Side-chain swaps in a minibinder against a Cytophagales anti-sigma factor antagonist

The target is an anti-sigma factor antagonist from Cytophagales.

Target sequence: MEVKFTEEEKNYIISIDGDLDASSSIKLDKVLAKAIGENRNPILVDCNCLDYISSPGIGVFTSHLQECESRNINLILYGMNDKVLKVFRILGLDEIIPITTTKDEAKSRAK

Starting binder sequence: SVRAEVARLKEENRLKTQAEFTELAAQVLAAPEDEEEANELRKELKRSIRKGRRTYRELDVYEANN

Folding the sequences together gives this model.
């Protein structure tokens, strides 16, 4: 599993490639915490190459929601495949975490 | 300092909320999809998230007042 980040204008993009499980979620947690600590806004998470996610992996996102809310940071996930999206829907998290299909939709929602 | 103390308490709250979420989410995913048990677990999961958010806001207020 690899996590990369890039900047596009004002958008801070975190790209996930591979599986998010208990051990690999630590890498994502560090990258996300750093971006939030630097007050990056919006933070867009590219899930197009995310193959699998477990409950610890999703827990990374939910654990940072409080600080994003406090700092008025827009955290938006996009590009999930049907399998990953179903996990979020089963947990009812699609109502709590902004999720869009495309990058353009994520950018538009971040405004 | 108050800011250092608040930062420490916020991190403690974040990690506690993450552990609670991880456990509850695992239970929801293991439960039958269309059962009342799964619905009750999803409600408990949302309550855990709301509690973590409330605690974080309380720490923000504490910091602002001190």
């Amino acid at each position: 599993m690899e996590v990369k980040f890039t900047e596009e204008e004002k958008n801070y993009i975190i790209s996930i490639d591979g599986d998010l499980d208990a051990s690999s979620s630590i890498k994502l947690d560090k990258v996300l915490a750093k971006a939030i600590g630097e007050n990056r806004n919006p933070i867009l998470v590219d899930c197009n190459c995310l193959d699998y996610i477990s409950s610890p992996g999703i827990g990374v996102f939910t654990s940072h929601l409080q600080e994003c809310e406090s700092r008025n940071i827009n955290l938006i996930l996009y590009g999930m495949n049907d399998k990953v999206l179903k996990v979020f829907r089963i947990l009812g998290l699609d109502e709590i975490i902004p999720i869009t299909t495309t990058k353009d939709e994520a950018k538009s929602r971040a405004k | 300092s108050v800011r250092a103390e608040v930062a420490r308490l916020k991190e403690e709250n974040r990690l506690k909320t993450q552990a609670e979420f991880t456990e509850l989410a695992a239970q929801v995913l293991a439960a039958p999809e269309d059962e009342e048990e799964a619905n009750e677990l999803r409600k408990e999961l949302k309550r855990s998230i709301r509690k973590g958010r409330r605690t974080y806001r309380e720490l923000d207020v504490y910091e602002a007042n001190n």

All structures and changes in binding described here are computed predictions, not experimental observations.

1. The first candidate carries K46R, replacing a lysine on the binder's second helix that forms a salt bridge with target E95. Predicted affinity is essentially unchanged, and the starting design remains the incumbent. Arginine makes the same bridge, so the two positive side chains appear interchangeable here.

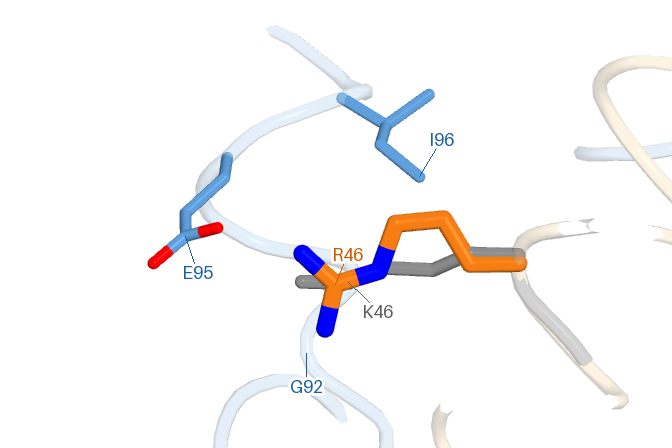
K46R beside target G92, E95 and I96, with the old side chain gray, the new one orange and target residues blue. In every panel, a dashed line is a polar contact in that particular model; a bond that most other predictions lack is treated as absent in the text.

2. R53E reverses the charge of a second-helix arginine that rests against target Q66 and pairs with E69. The swap is computed to be neutral and is not kept. Glutamate still meets Q66 but puts a negative charge near E69. That this is tolerated suggests the salt bridge contributes little.

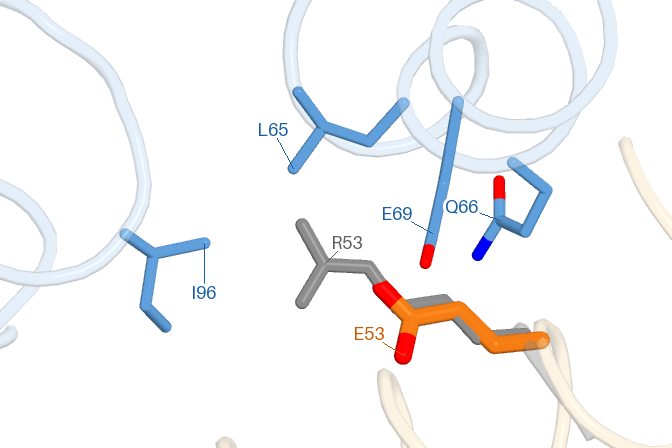
R53E with target L65, Q66, E69 and I96.

3. T17N+K46R changes a first-helix threonine that grazes target Q66, along with the lysine paired with target E95. Predicted affinity increases, and this candidate becomes the incumbent. Binder N17 has no stable partner and R46 only brushes target I96, while binder L45 gains contact with target L91 and binder Y56 loses target S70. Since K46R alone was neutral, T17N probably matters, alone or in combination, but the contacts do not explain how.

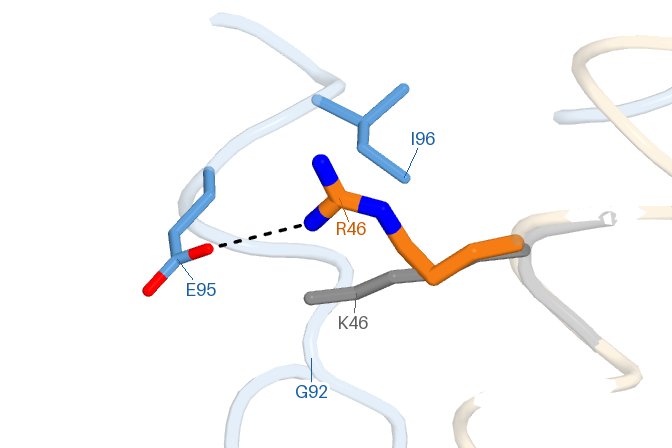
The K46R swap with target G92, E95 and I96.

4. R14F+R53E pairs the charge reversal near target Q66 and E69 with a swap on the first helix. There, R14 forms a salt bridge with target D29 and lies along S63 and H64, hydrogen bonding to both. Predicted affinity decreases sharply, and the incumbent stands. F14 retains only contact with S63, E53 again faces a like charge, and binder Q18 and T22 also lose interactions. R53E was harmless earlier, so the likely cause is phenylalanine's inability to replace arginine's charge and hydrogen bonds.

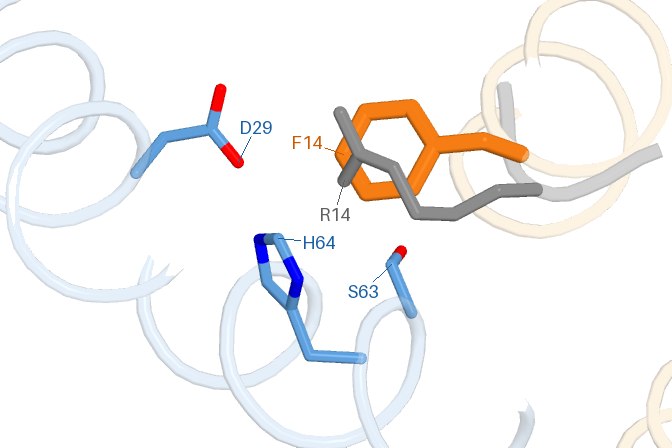
R14F with target D29, S63 and H64.

5. I49V+G52K alters two second-helix residues that lightly touch target Q66, with I49 also skimming target L93 and I96. The pair is computed to be unfavorable and is dropped. V49 only grazes Q66, K52 leans on it, and binder F21 shifts from target I58, G59 and L93 toward S63. Shortening one side chain while enlarging another may change how the helices sit, though neither swap can be blamed separately.

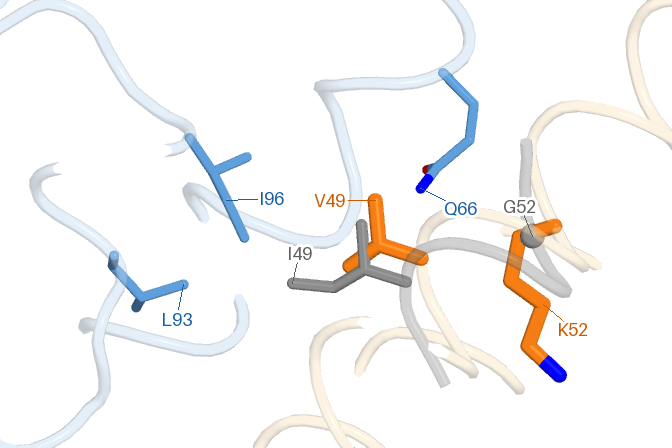
I49V+G52K with target Q66, L93 and I96.

6. R53K replaces the arginine that contacts target Q66 and bridges to E69. Predicted affinity holds level, so the incumbent stays. Lysine preserves both interactions, and binder Y56 regains target S70. Nothing here seems to require arginine's broad guanidinium group.

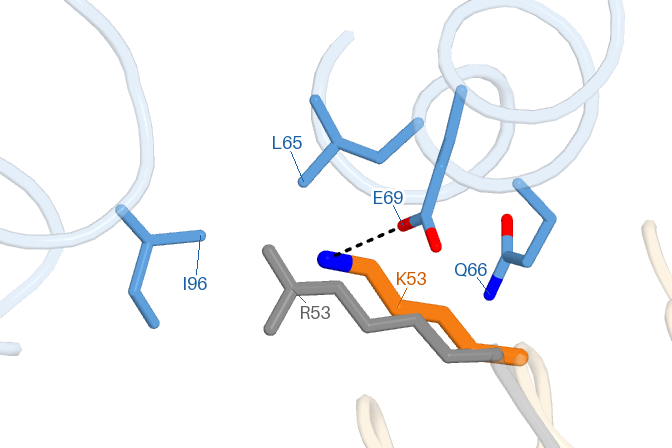
R53K with target L65, Q66, E69 and I96.

7. In A26I+Y56K, the first-helix alanine lies just within reach of target S55, and the second-helix tyrosine rests on target Q66 and E67. The result is a large decrease in predicted affinity, and neither swap is retained. I26 remains marginal, while K56 keeps the tyrosine's partners and adds a salt bridge to E67 and a hydrogen bond to target S70. However, binder T22 and D60 lose their hydrogen bonds to target S55 and S70, and binder L45 leaves target L91. These scattered losses may outweigh the local gains, but which swap causes them is unresolved.

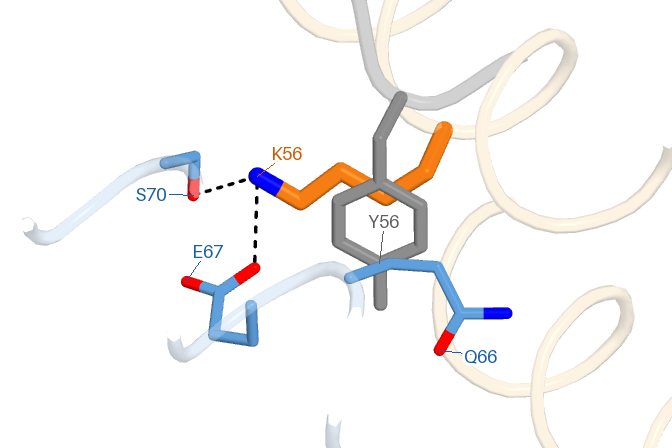
Y56K with target Q66, E67 and S70.

8. F21Q removes a first-helix aromatic ring that sits against target I58, G59, T62 and L93. The swap is computed to be favorable and joins the incumbent. Glutamine stays against T62 and hydrogen bonds to it and to the backbone of target S63. Binder A25 now reaches target S55 and I58, and binder R42 meets target L91. A slimmer, polar side chain plausibly satisfies this patch's polar groups while letting the helix settle closer.

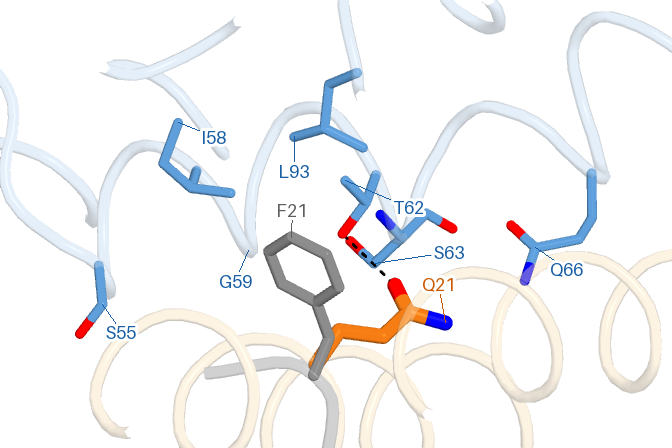
F21Q with target S55, I58, G59, T62, S63, Q66 and L93.

9. N17S+R53K exchanges an asparagine that brushes target Q66 and the arginine lying against target Q66 and E69. Predicted affinity increases, and both swaps are carried forward. S17 hydrogen bonds to Q66, while K53 keeps the E69 salt bridge and adds target L65. Binder Y56 recovers target S70, although binder Q21 fits less closely against target T62. R53K was neutral on an earlier incumbent, making serine's hydrogen bond the likelier explanation, though it is not tested alone.

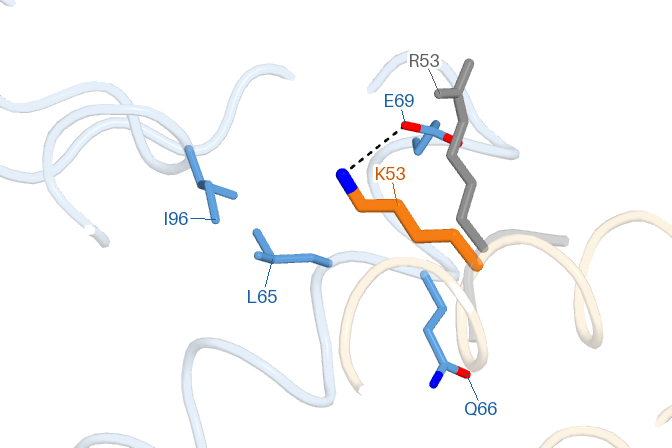
The R53K swap beside target L65, Q66, E69 and I96.

10. N13S+Q21R replaces two hydrogen-bonding residues on the first helix: N13 engages target Q66, and Q21 engages target T62 and the S63 backbone. No clear change in predicted affinity follows, and the incumbent is retained. Binder S13 and S17 make no bond to Q66, but R21 bonds to it and to the T62 backbone. This rearrangement, with new nonpolar contacts to target V60, L65 and L93, may offset the losses.

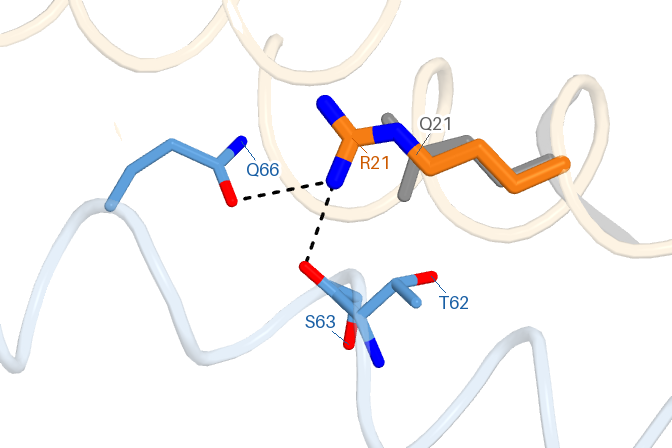
Q21R with target T62, S63 and Q66.

11. R14T+E33N changes the arginine held by target D29, S63 and H64, plus a loop glutamate at the fringe of target K86 and I90. Predicted affinity decreases, and the candidate is set aside. T14 gives up all the arginine's partners and bonds to target Q66, which binder N13 releases. N33 finds no lasting contact. The swaps are not separated, but threonine is probably too short, besides being uncharged, to do the arginine's work.

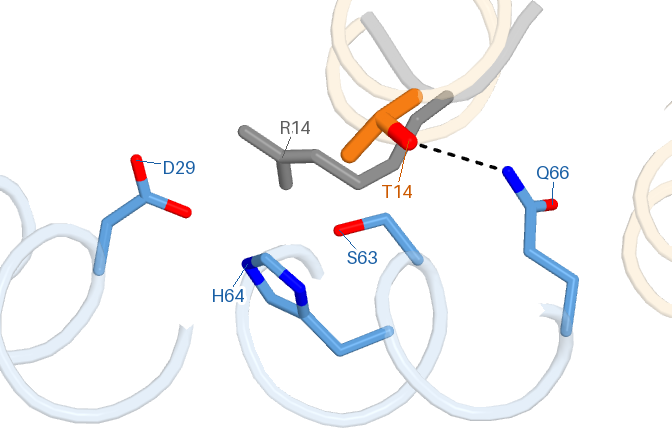
R14T with target D29, S63, H64 and Q66.

12. E33D shortens that same loop glutamate near target K86 and I90. It is computed to make no appreciable difference and is not adopted. Aspartate has no persistent target contact. The loop position thus looks unimportant, which supports attributing the previous decrease to R14T.

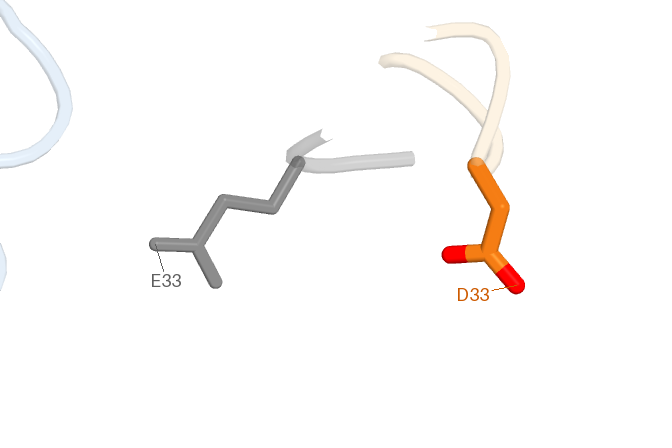
E33D, with the old binder laid onto the new pose and no target residue close enough to be drawn.

13. Q18K+Y56V replaces a first-helix glutamine lying over target G59 and S63, and the tyrosine spanning target Q66, E67 and S70. Predicted affinity stays about the same, leaving the incumbent in place. K18 adds target V60 and a salt bridge to D29, whereas V56 reaches only Q66. Binder K10 also pairs with target E67. The added charge pairs may balance the smaller contact surface, or neither change may matter much.

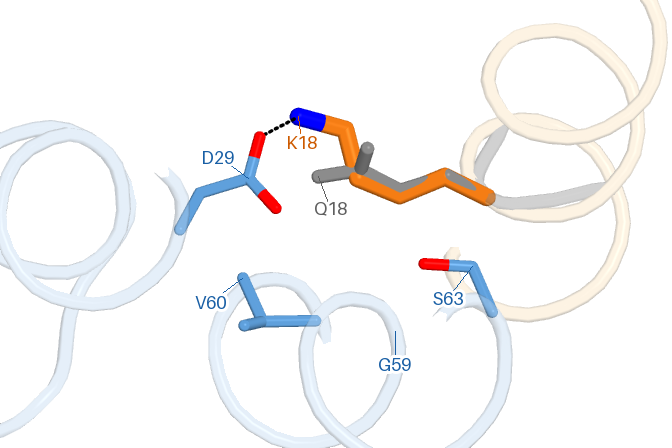
Q18K with target D29, G59, V60 and S63.

14. K53R+Y56V combines the same tyrosine swap with replacement of the lysine touching target L65, Q66 and E69. The combination is computed to be neutral and is not kept. R53 holds only E69, V56 holds only Q66, and binder K10 again bridges to target E67. The aromatic ring therefore seems dispensable even without binder K18.

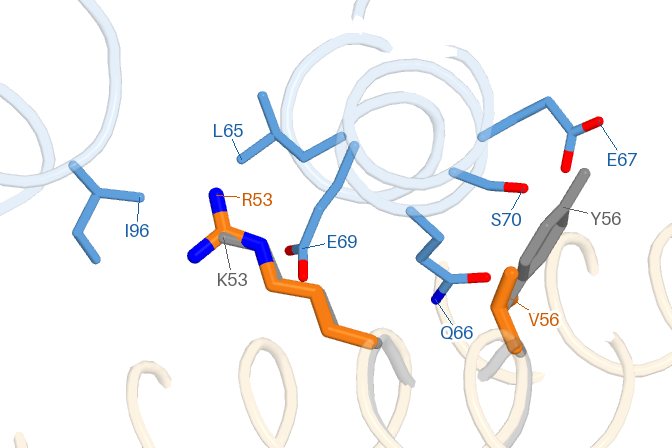
K53R+Y56V with target L65, Q66, E67, E69 and S70.

15. R57K changes a second-helix arginine that forms a salt bridge with target E69. Predicted affinity scarcely moves, and the incumbent remains. Lysine makes no sustained contact, so this bridge appears expendable, perhaps because binder K53 already pairs with E69.

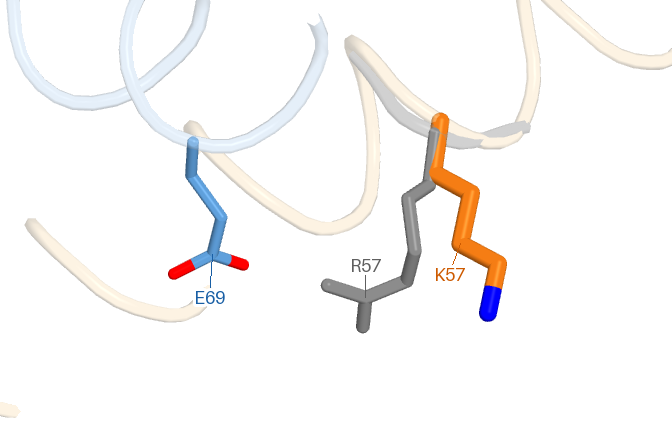
R57K with target E69.

16. R46Y+D60L acts on the second helix, where R46 now rests against target I96 and D60 hydrogen bonds to target S70. The computed effect is negligible, so both original residues stay. Tyrosine maintains the I96 contact, while leucine merely skims S70. Position 46 seems to supply surface more than charge, and the S70 bond does not appear essential.

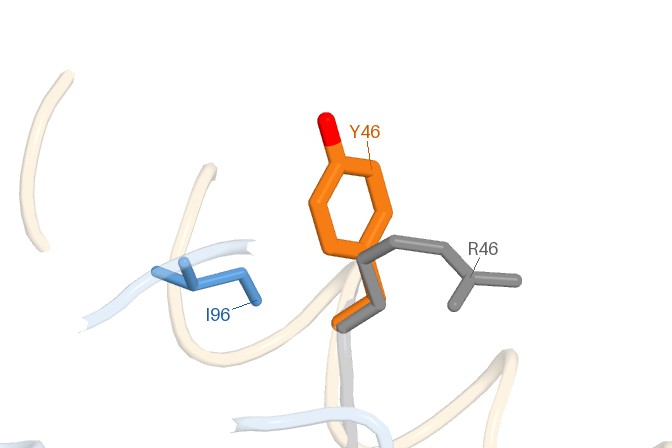
R46Y with target I96.

17. Q18L+Q21H replaces the glutamine over target G59 and S63 and the glutamine bonded to target T62 and the S63 backbone. Predicted affinity is comparable to that of the incumbent, which is kept. L18 lies against target G59 and V60, and H21 both touches and hydrogen bonds to T62. Histidine plausibly preserves the useful polar role of position 21.

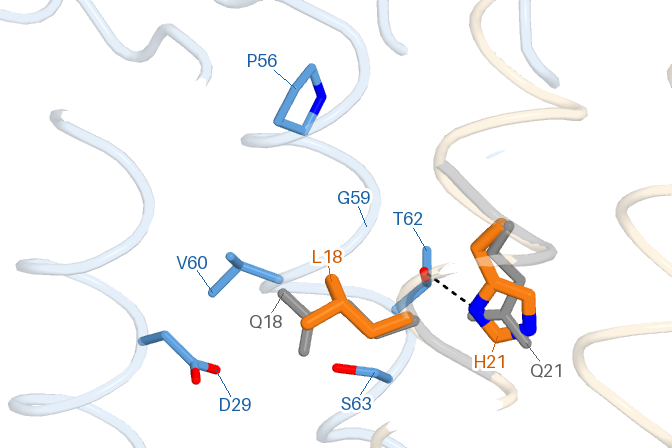
Q18L+Q21H with target D29, P56, G59, V60, T62 and S63.

18. Q18E+Y56V again changes the glutamine at target G59 and S63 and the tyrosine at target Q66, E67 and S70. The pair is computed to be neutral and is not carried forward. E18 keeps the glutamine's contacts despite the nearby negative charge of target D29. V56 meets only Q66, and binder K10 pairs with target E67. Since lysine and glutamate fare alike alongside Y56V, charge at position 18 probably matters little.

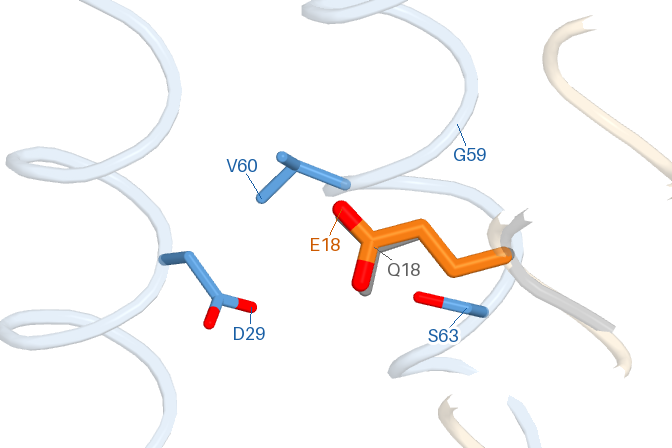
Q18E with target D29, G59, V60 and S63.

The best design overall is candidate 9. It differs from the start by T17S+F21Q+K46R+R53K, its predicted affinity is much higher, and its interface is modelled with confidence.

Final binder sequence: SVRAEVARLKEENRLKSQAEQTELAAQVLAAPEDEEEANELRKELRRSIRKGKRTYRELDVYEANN

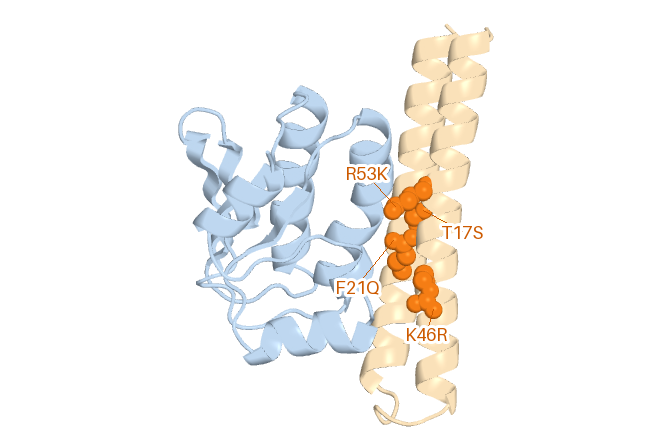
The whole final complex, with the target pale blue, the binder pale orange and the side chains that differ from the start as orange spheres.

Against this target, the predictions favor a binder whose first helix presents well-placed polar groups. The clearest preference is for arginine at position 14, reaching target D29, S63 and H64. Position 21 favors a hydrogen-bonding partner for target T62: glutamine outperforms phenylalanine, and arginine and histidine are tolerated in paired swaps. Serine at 17, bonding to target Q66, is a likely further benefit. Binder A25, V28, L29, R42 and L45 cover the nonpolar patch around target L91, though no candidate tests their replacement.

The predictions allow more freedom at binder positions 18, 33, 46, 53, 57 and 60, and salt bridges to target E69 or E95 earn little. Position 56 accepts tyrosine or valine. They argue against aromatic or short neutral replacements for R14, and against the combinations I49V+G52K and A26I+Y56K, in which new local contacts come with losses elsewhere along the interface.